User: The target is a bacterial UPF0033 domain-containing protein: MSESVATLDITREVCPMTYVRTKLRLETLEAGAVLEIILRGSEPLKNVPRSAREEGHEVVSLDAREDGTHRLVLRKQGR

The starting binder is a nanobody (VHH): QVQLVESGGGLVQAGASLRLSCAASGSISSSSESFFGWYRQAPGKQRELVAAIIAFDGETNYADSVKGRFTISRDRAKNMVYLQMNSLKPEDTAVYYCNFFWVVRGRPRYSWGQGTQVTVSS

This is the structural model for those sequences.
Amino acid sequence: MSESVATLDITREVCPMTYVRTKLRLETLEAGAVLEIILRGSEPLKNVPRSAREEGHEVVSLDAREDGTHRLVLRKQGR
Amino acid sequence: QVQLVESGGGLVQAGASLRLSCAASGSISSSSESFFGWYRQAPGKQRELVAAIIAFDGETNYADSVKGRFTISRDRAKNMVYLQMNSLKPEDTAVYYCNFFWVVRGRPRYSWGQGTQVTVSS
Repeated sequence: MSESVATLDITREVCPMTYVRTKLRLETLEAGAVLEIILRGSEPLKNVPRSAREEGHEVVSLDAREDGTHRLVLRKQGR
Repeated sequence: QVQLVESGGGLVQAGASLRLSCAASGSISSSSESFFGWYRQAPGKQRELVAAIIAFDGETNYADSVKGRFTISRDRAKNMVYLQMNSLKPEDTAVYYCNFFWVVRGRPRYSWGQGTQVTVSS
């Protein structure tokens, strides 16, 4: 199955809104697709990966960037 | 707790319009991390998001297959969520579900309506 990459920048969102937007973006993707998310702050860093895992998605990586943001990579799972 | 009750489904001819309604009750907050959504599920297919409206700011999202034909809207005063479906096609035939999605401390939560059948004949 070929892998596609989408991106989402949520660095301007407060923590409660960041997974809702991530969720809606994931809903537009096929199973196996990769979503790259740029995020900032201790609350999104804890909560977005947790929510994604709870919904059955894979957290592929989470890496700090020079500008104080983080790059989170998710793989959408089926169903 | 949020309860959702859909109405407005039915049998129509291709090209017709329908408006689905979802009455929402219970503890509904327009605070930050929630959306109302319409999902649909055709026989033998996975349930898919059709349209969503973010409770906080009213931003809408649509599946590509319905863009330009379907419109989600909300009447906050009446606690109603609507799906206006125009130019209906046989491939829109499905059970349509109203959904409320919210997050508590990084944990997703859902409430679903019972579903309403939409059948579009050619």

How does it sit?

Reply: Every structure and outcome here comes from computational prediction, with no assay behind it. Numbering is sequential along each chain, not an antibody scheme.

The binder covers a mostly helical face. Its CDR1 and CDR2, with Phe101 of CDR3, meet the target from Pro16 to Leu24, while framework Tyr39 and Leu49 reach target Glu27. Further along, CDR3 lies against target Arg50, Ser51, Glu54 and Glu55. This design is the first parent sequence.

User: Binder Glu33 in CDR1 touches target Pro16, Met17, Tyr19 and Val20, hydrogen bonding to the backbone of the last two. Binder Glu59 in CDR2 forms a salt bridge with target Arg21. Would a variant with E33Y and E59Y outcompete the parent sequence?

Reply: No, it is predicted to lose badly. No reliable pose emerges. Giving up both carboxylates may remove too much polar anchoring from this design.

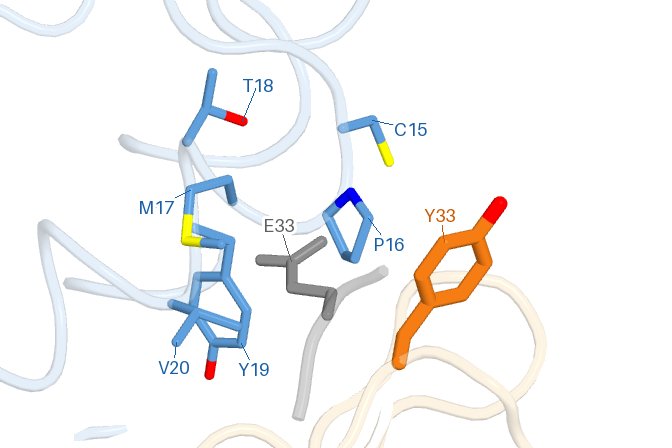
E33Y beside target Pro16, Met17, Tyr19 and Val20, with the old side chain gray, the new one orange and the target blue. Throughout, dashed lines are the polar contacts of just the one model drawn; the discussion ignores those that don't recur across predictions.

User: Does E59Y alone, replacing that partner of target Arg21, undermine what the parent sequence does well?

Reply: Yes, predicted binding weakens. Tyr59 rests against target Arg21 without pairing with its charge, and binder Glu33 and Tyr39 lose hydrogen bonds to target Val20 and Glu27. In this setting, the salt bridge probably helps steady the interface.

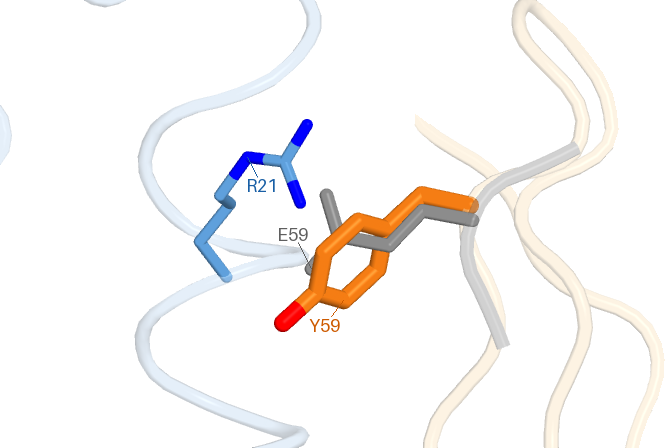
E59Y beside target Arg21.

User: Binder Asn61 grazes target Leu24. In CDR3, Gly106 hydrogen bonds through its backbone to target Ser51, and Pro108 lies against target Ser51, Glu54 and Glu55. Would N61I, G106N and P108N leave binding unaffected?

Reply: No, computed binding drops. Ile61 meets target Leu24, Asn106 hydrogen bonds to target Arg50, and Asn108 to target Ser51, Glu54 and Glu55. Those bonds may not repay losing glycine and proline, which often set a loop's shape, though no edit is isolated.

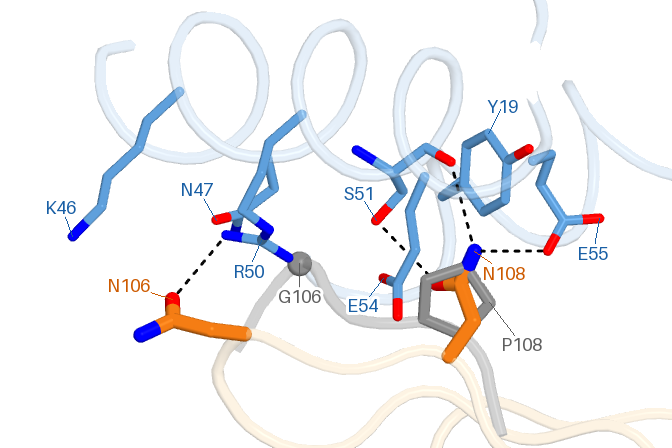
P108N and G106N near target Arg50, Ser51, Glu54 and Glu55.

User: Binder Ser34 only brushes target Val20, and binder Phe56 leans on target Met17. Do S34D and F56Y disrupt the association?

Reply: Yes, the modelled association is weaker. Asp34 reaches target Pro16 and Val20, Tyr56 has no lasting contact, and binder Glu33 loses target Met17 and both backbone hydrogen bonds. A carboxylate may suit this nonpolar patch poorly, but either edit could be responsible.

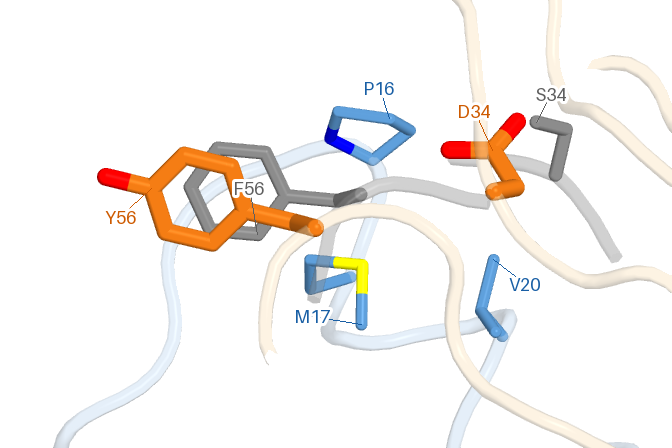
S34D and F56Y around target Pro16, Met17 and Val20.

User: Binder Ile54 touches target Val20, Arg21 and Leu24, and binder Phe101 touches target Tyr19, Val20 and Lys23. The backbone of binder Arg105 hydrogen bonds to target Arg50. Does binding rise after I54V, F101H and R105N?

Reply: No, it is predicted to fall sharply, with no dependable pose. Valine is smaller and histidine more polar, so nonpolar cover around target Val20 may suffer, though the edits cannot be separated.

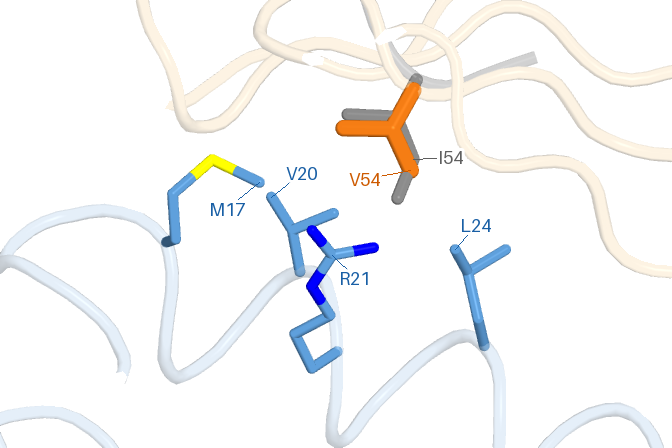
I54V near target Met17, Val20, Arg21 and Leu24.

User: Binder Phe56 contacts target Met17, and binder Tyr110 hydrogen bonds to target Glu55. Would a variant with F56K and Y110E outcompete the parent sequence?

Reply: Yes, it is predicted to, and it becomes the parent sequence. Lys56 keeps contact with target Met17, presumably through its hydrocarbon stem. Binder Val103 gains target Pro16, while binder Glu33 loses target Val20 and both backbone hydrogen bonds. Glu110 sits near the like charge of target Glu55, so the contacts do not readily explain the gain.

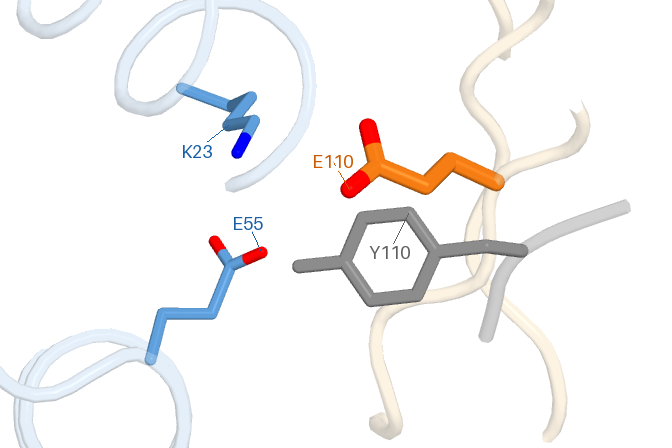
Y110E near target Lys23 and Glu55.

User: Binder Ser34 now skims target Met17 and Val20. Does S34L undermine the parent sequence?

Reply: Yes, predicted binding falls steeply. Leu34 contacts target Pro16 and Val20, but binder Glu33 loses target Pro16 and Met17, and binder Lys56 also loses that methionine. The larger side chain seems to displace its neighbours despite suiting the patch chemically.

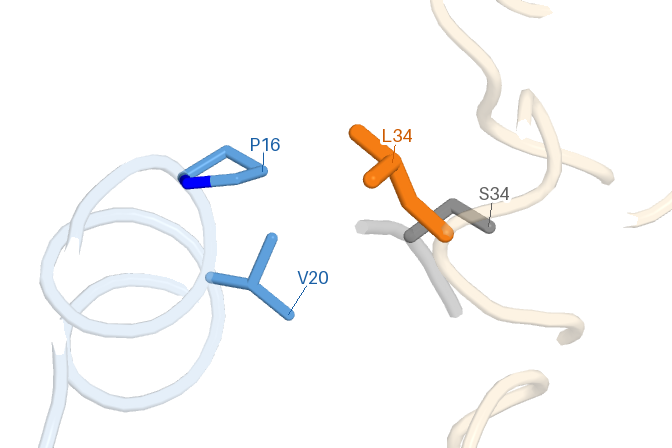
S34L beside target Pro16 and Val20.

User: Binder Phe101 lies against target Tyr19, Val20 and Lys23. Would F101Y leave binding unaffected?

Reply: No, it is expected to drop. Tyr101 keeps target Lys23 and hydrogen bonds to target Glu55, but leaves target Tyr19 and Val20. The hydroxyl may draw the ring out of a better nonpolar seat.

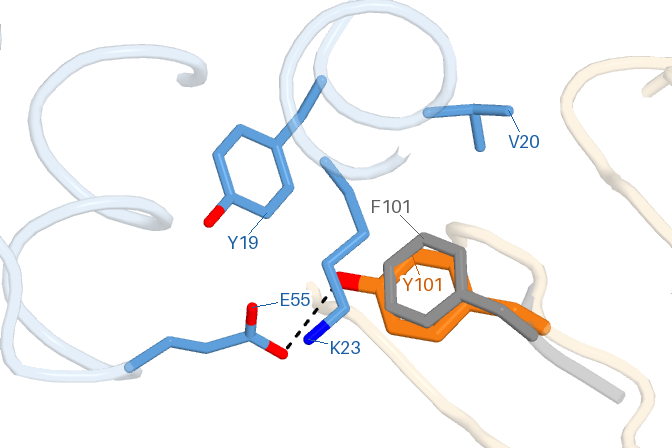
F101Y among target Tyr19, Val20, Lys23 and Glu55.

User: Binder Trp102 in CDR3 has no consistent target contact. Does W102R disrupt the association?

Reply: No, the modelled association improves, and this variant becomes the parent sequence. Arg102 has no consistent contact either, and binder Gly106 loses a hydrogen bond to target Ser51. The contacts offer no explanation, although an effect on loop shape or overall charge is possible.

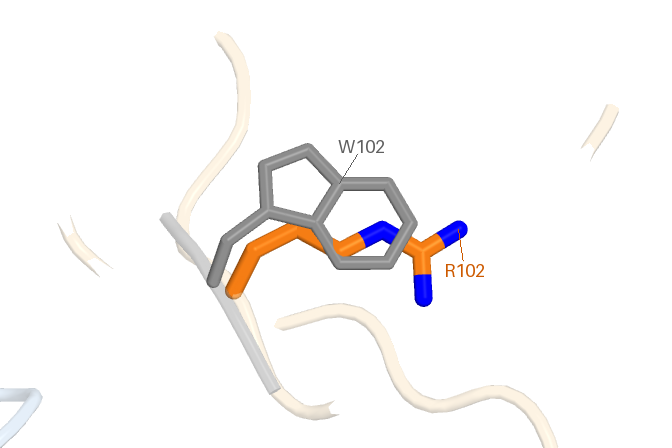
W102R, with no target residue close enough to draw.

User: Binder Ser29 makes no lasting contact, Glu33 touches target Pro16 and Met17, and Glu59 pairs with target Arg21. Does binding rise after S29A, E33Y and E59Y?

Reply: Yes, predicted binding rises, and all three edits enter the parent sequence. Ala29 stays off the target, Tyr33 covers target Pro16 and Met17, and Tyr59 meets target Leu24, putting rings on nonpolar surfaces.

The same tyrosines fare very badly in the starting design. Here Glu33 has already lost its backbone hydrogen bonds, so replacing it may cost less, but S29A or the other inherited edits could also make the difference.

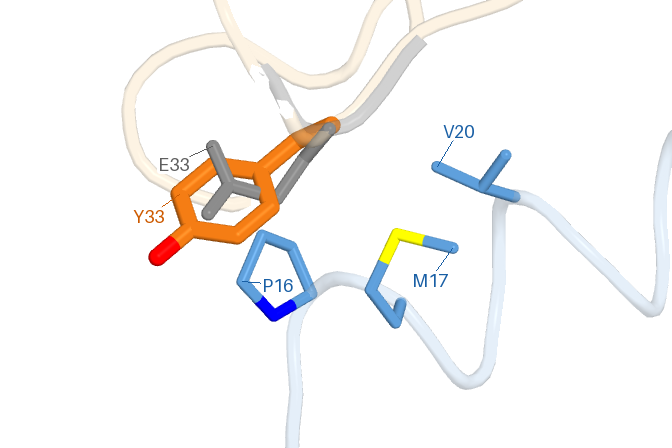
E33Y beside target Pro16, Met17 and Val20.

User: Binder Ala52 grazes target Leu24, and Phe101 retains target Tyr19, Val20 and Lys23. Binder Arg107 forms a salt bridge with target Glu54, near target Arg50. Would a variant with A52I, F101R and R107H outcompete the parent sequence?

Reply: No, it is expected to lose by a wide margin, and its pose is unresolved. Added bulk at 52, a positive charge near target Lys23 and a lost salt bridge are all plausible causes.

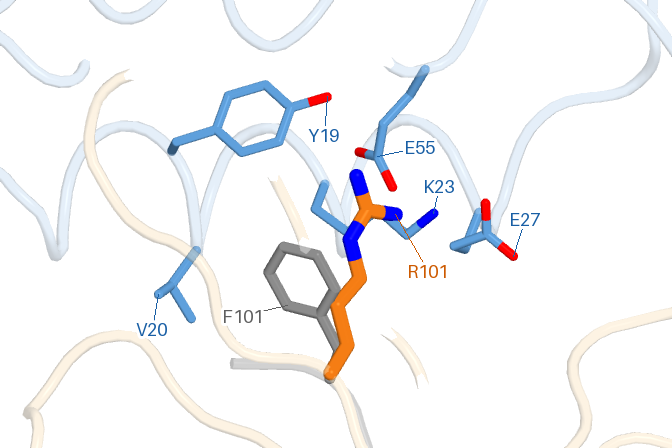
F101R near target Tyr19, Val20 and Lys23, with the variant laid onto the earlier design's pose.

User: Binder Ser34 lightly touches target Val20, Gly106 skims target Arg50 and Ser51, and Arg107 pairs with target Glu54. Do S34D, G106S and R107S undermine the parent sequence?

Reply: Yes, severely in the prediction, which yields no trustworthy pose. Serine cannot replace arginine's salt bridge, but the acid at 34 or the lost glycine might matter as much.

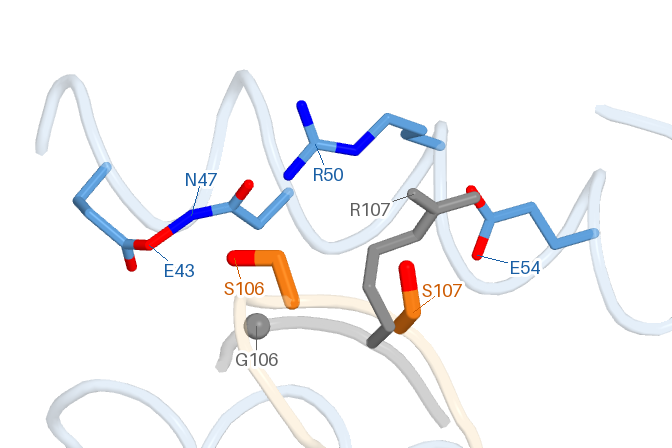
G106S and R107S near target Asn47, Arg50 and Glu54.

User: Binder Tyr33 covers target Pro16 and Met17, Lys56 touches that methionine, and Val103 touches that proline. Would Y33V, K56I and V103W leave binding unaffected?

Reply: No, modelled binding declines. Trp103 spreads over target Cys15, Pro16, Tyr19 and Asn47 and hydrogen bonds to target Ser51. However, Val33 and Ile56 lose steady contact, binder Tyr59 leaves target Leu24, and binder Phe101 leaves target Val20. These losses seem to outweigh the tryptophan's new contacts.

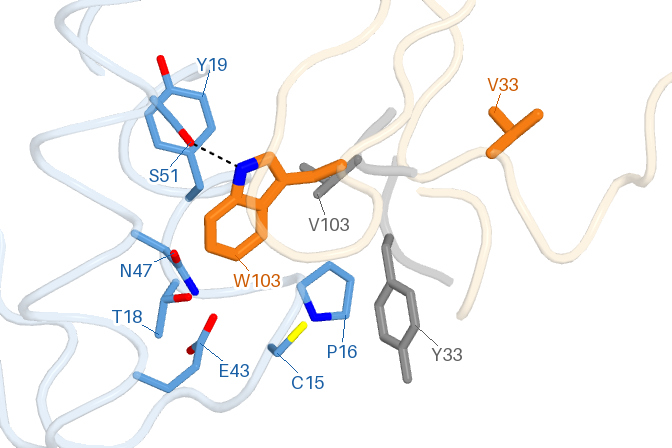
V103W and Y33V near target Cys15, Pro16, Tyr19, Asn47 and Ser51.

User: Binder Phe35 in CDR1 rests against target Lys23 and Leu24. Does F35Y disrupt the association?

Reply: Yes, the predicted disruption is large, leaving no credible pose. Only a hydroxyl is added, which suggests the site lacks room or a hydrogen bonding partner for it.

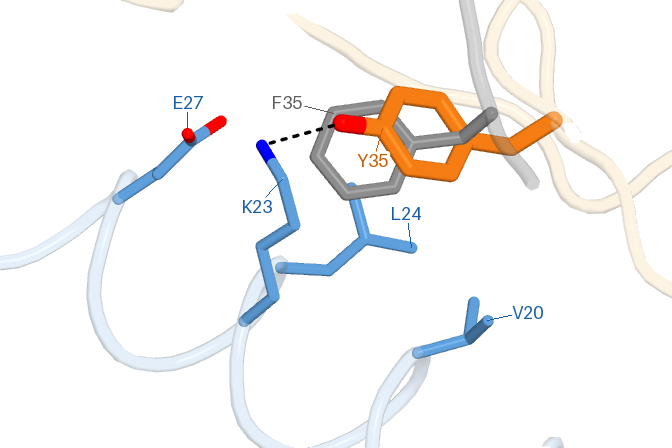
F35Y among target Val20, Lys23, Leu24 and Glu27.

User: Does binding rise after F101I replaces the binder's ring against target Tyr19, Val20 and Lys23?

Reply: No, computed binding falls a long way. The pose shifts, and Ile101 holds no consistent contact. Hydrophobicity alone appears insufficient without phenylalanine's reach and flat shape.

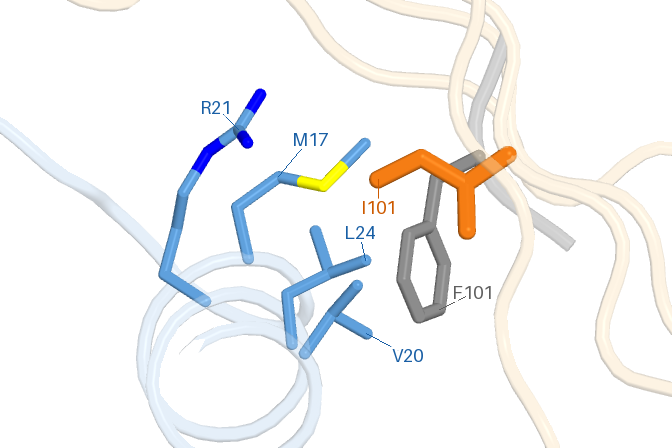
F101I with target Met17, Val20, Arg21 and Leu24, the old binder laid onto the new pose.

User: Binder Tyr33 lies over target Pro16 and Met17. Would the Y33L variant outcompete the parent sequence?

Reply: No, it is predicted to lose. Leu33 keeps both partners, and binder Ile54 gains target Arg21, so the contacts do not show why. A broad ring may simply cover this patch better.

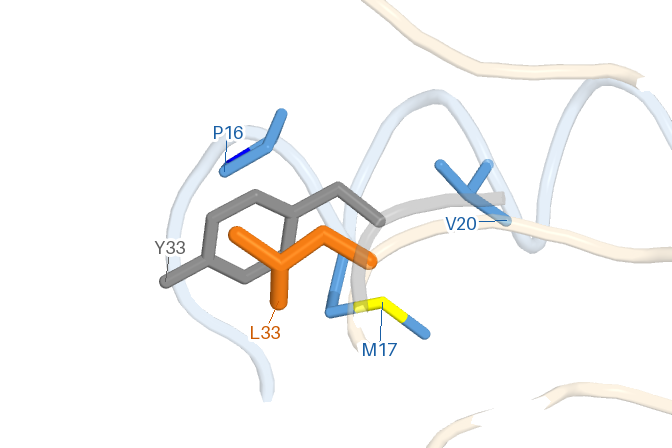
Y33L beside target Pro16, Met17 and Val20.

User: Does F101D, at the binder position facing target Tyr19, Val20 and Lys23, undermine the parent sequence?

Reply: Yes, predicted binding is far weaker, with no settled pose. Aspartate could in principle pair with target Lys23, but it is probably too short and polar to replace the ring.

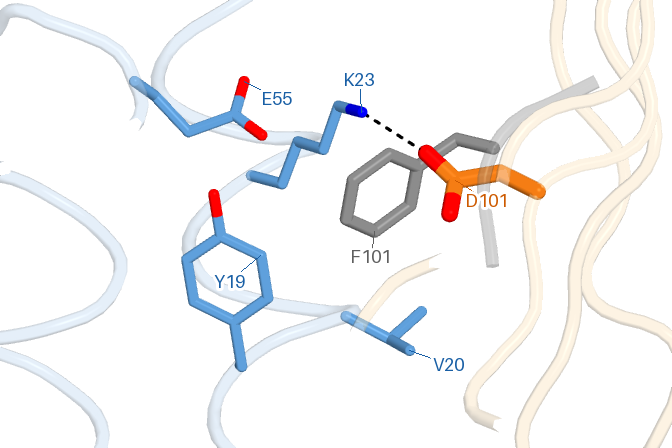
F101D among target Tyr19, Val20, Lys23 and Glu55.

User: Binder Ser34 brushes target Val20, and binder Pro108 contacts target Tyr19, Ser51, Glu54 and Glu55. Would S34W and P108F leave binding unaffected?

Reply: No, a large drop is predicted. Trp34 reaches target Pro16, Met17 and Val20, while binder Tyr33 loses that methionine. Phe108 meets target Pro16, Tyr19 and Ser51 but gives up both glutamates. The bulky rings probably reseat the loops unfavorably, though their effects are not separated.

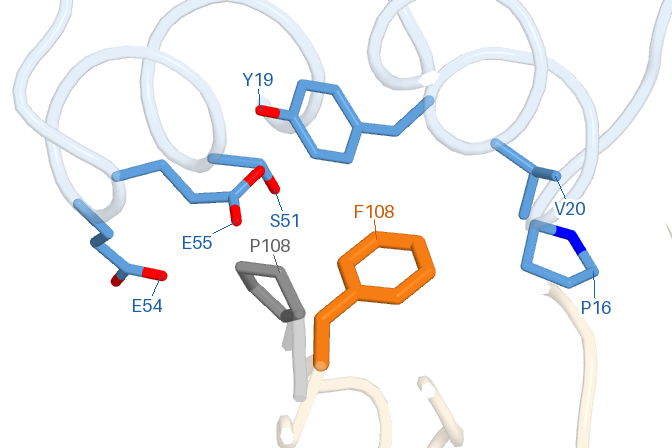
P108F near target Pro16, Tyr19, Ser51, Glu54 and Glu55.

User: Which design is best overall?

Reply: The one carrying S29A, E33Y, F56K, E59Y, W102R and Y110E. It has a confidently modelled interface and is predicted to bind far better than the start.

Its sequence is: QVQLVESGGGLVQAGASLRLSCAASGSIASSSYSFFGWYRQAPGKQRELVAAIIAKDGYTNYADSVKGRFTISRDRAKNMVYLQMNSLKPEDTAVYYCNFFRVVRGRPRESWGQGTQVTVSS

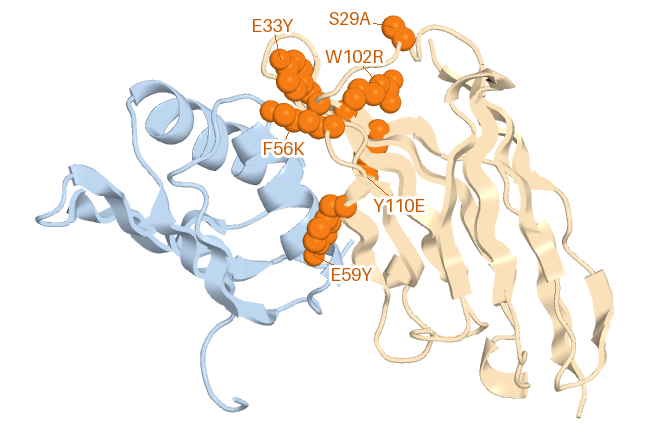
The final complex, with the target pale blue, the binder pale orange and the side chains that differ from the start as orange spheres.

User: What does this target want from a binder?

Reply: The predictions favor close nonpolar cover from target Pro16 to Leu24. The clearest preferences are phenylalanine at binder 101, against target Tyr19, Val20 and Lys23, and at binder 35, against target Lys23 and Leu24. In the final context, tyrosine at 33 beats leucine over target Pro16 and Met17. Binder Lys56 and Val103 share that patch, while Ile54 and Tyr59 cover target Leu24.

Polar contacts surround this core: binder Tyr39 with target Glu27, binder Asp57 with target Arg21, binder Arg107 with target Glu54, and binder Glu110 with target Lys23, despite nearby target acids. None is tested alone. Arginine is preferred to tryptophan at 102, without any lasting contact.

The predictions argue against enlarging binder Ser34 or adding a hydroxyl to either phenylalanine. They also lean toward keeping Gly106, Arg107 and Pro108, though that evidence comes from combined edits. New contacts are no guarantee of a predicted gain, especially when they displace existing ones, and edits that lose in one sequence can be favored in another.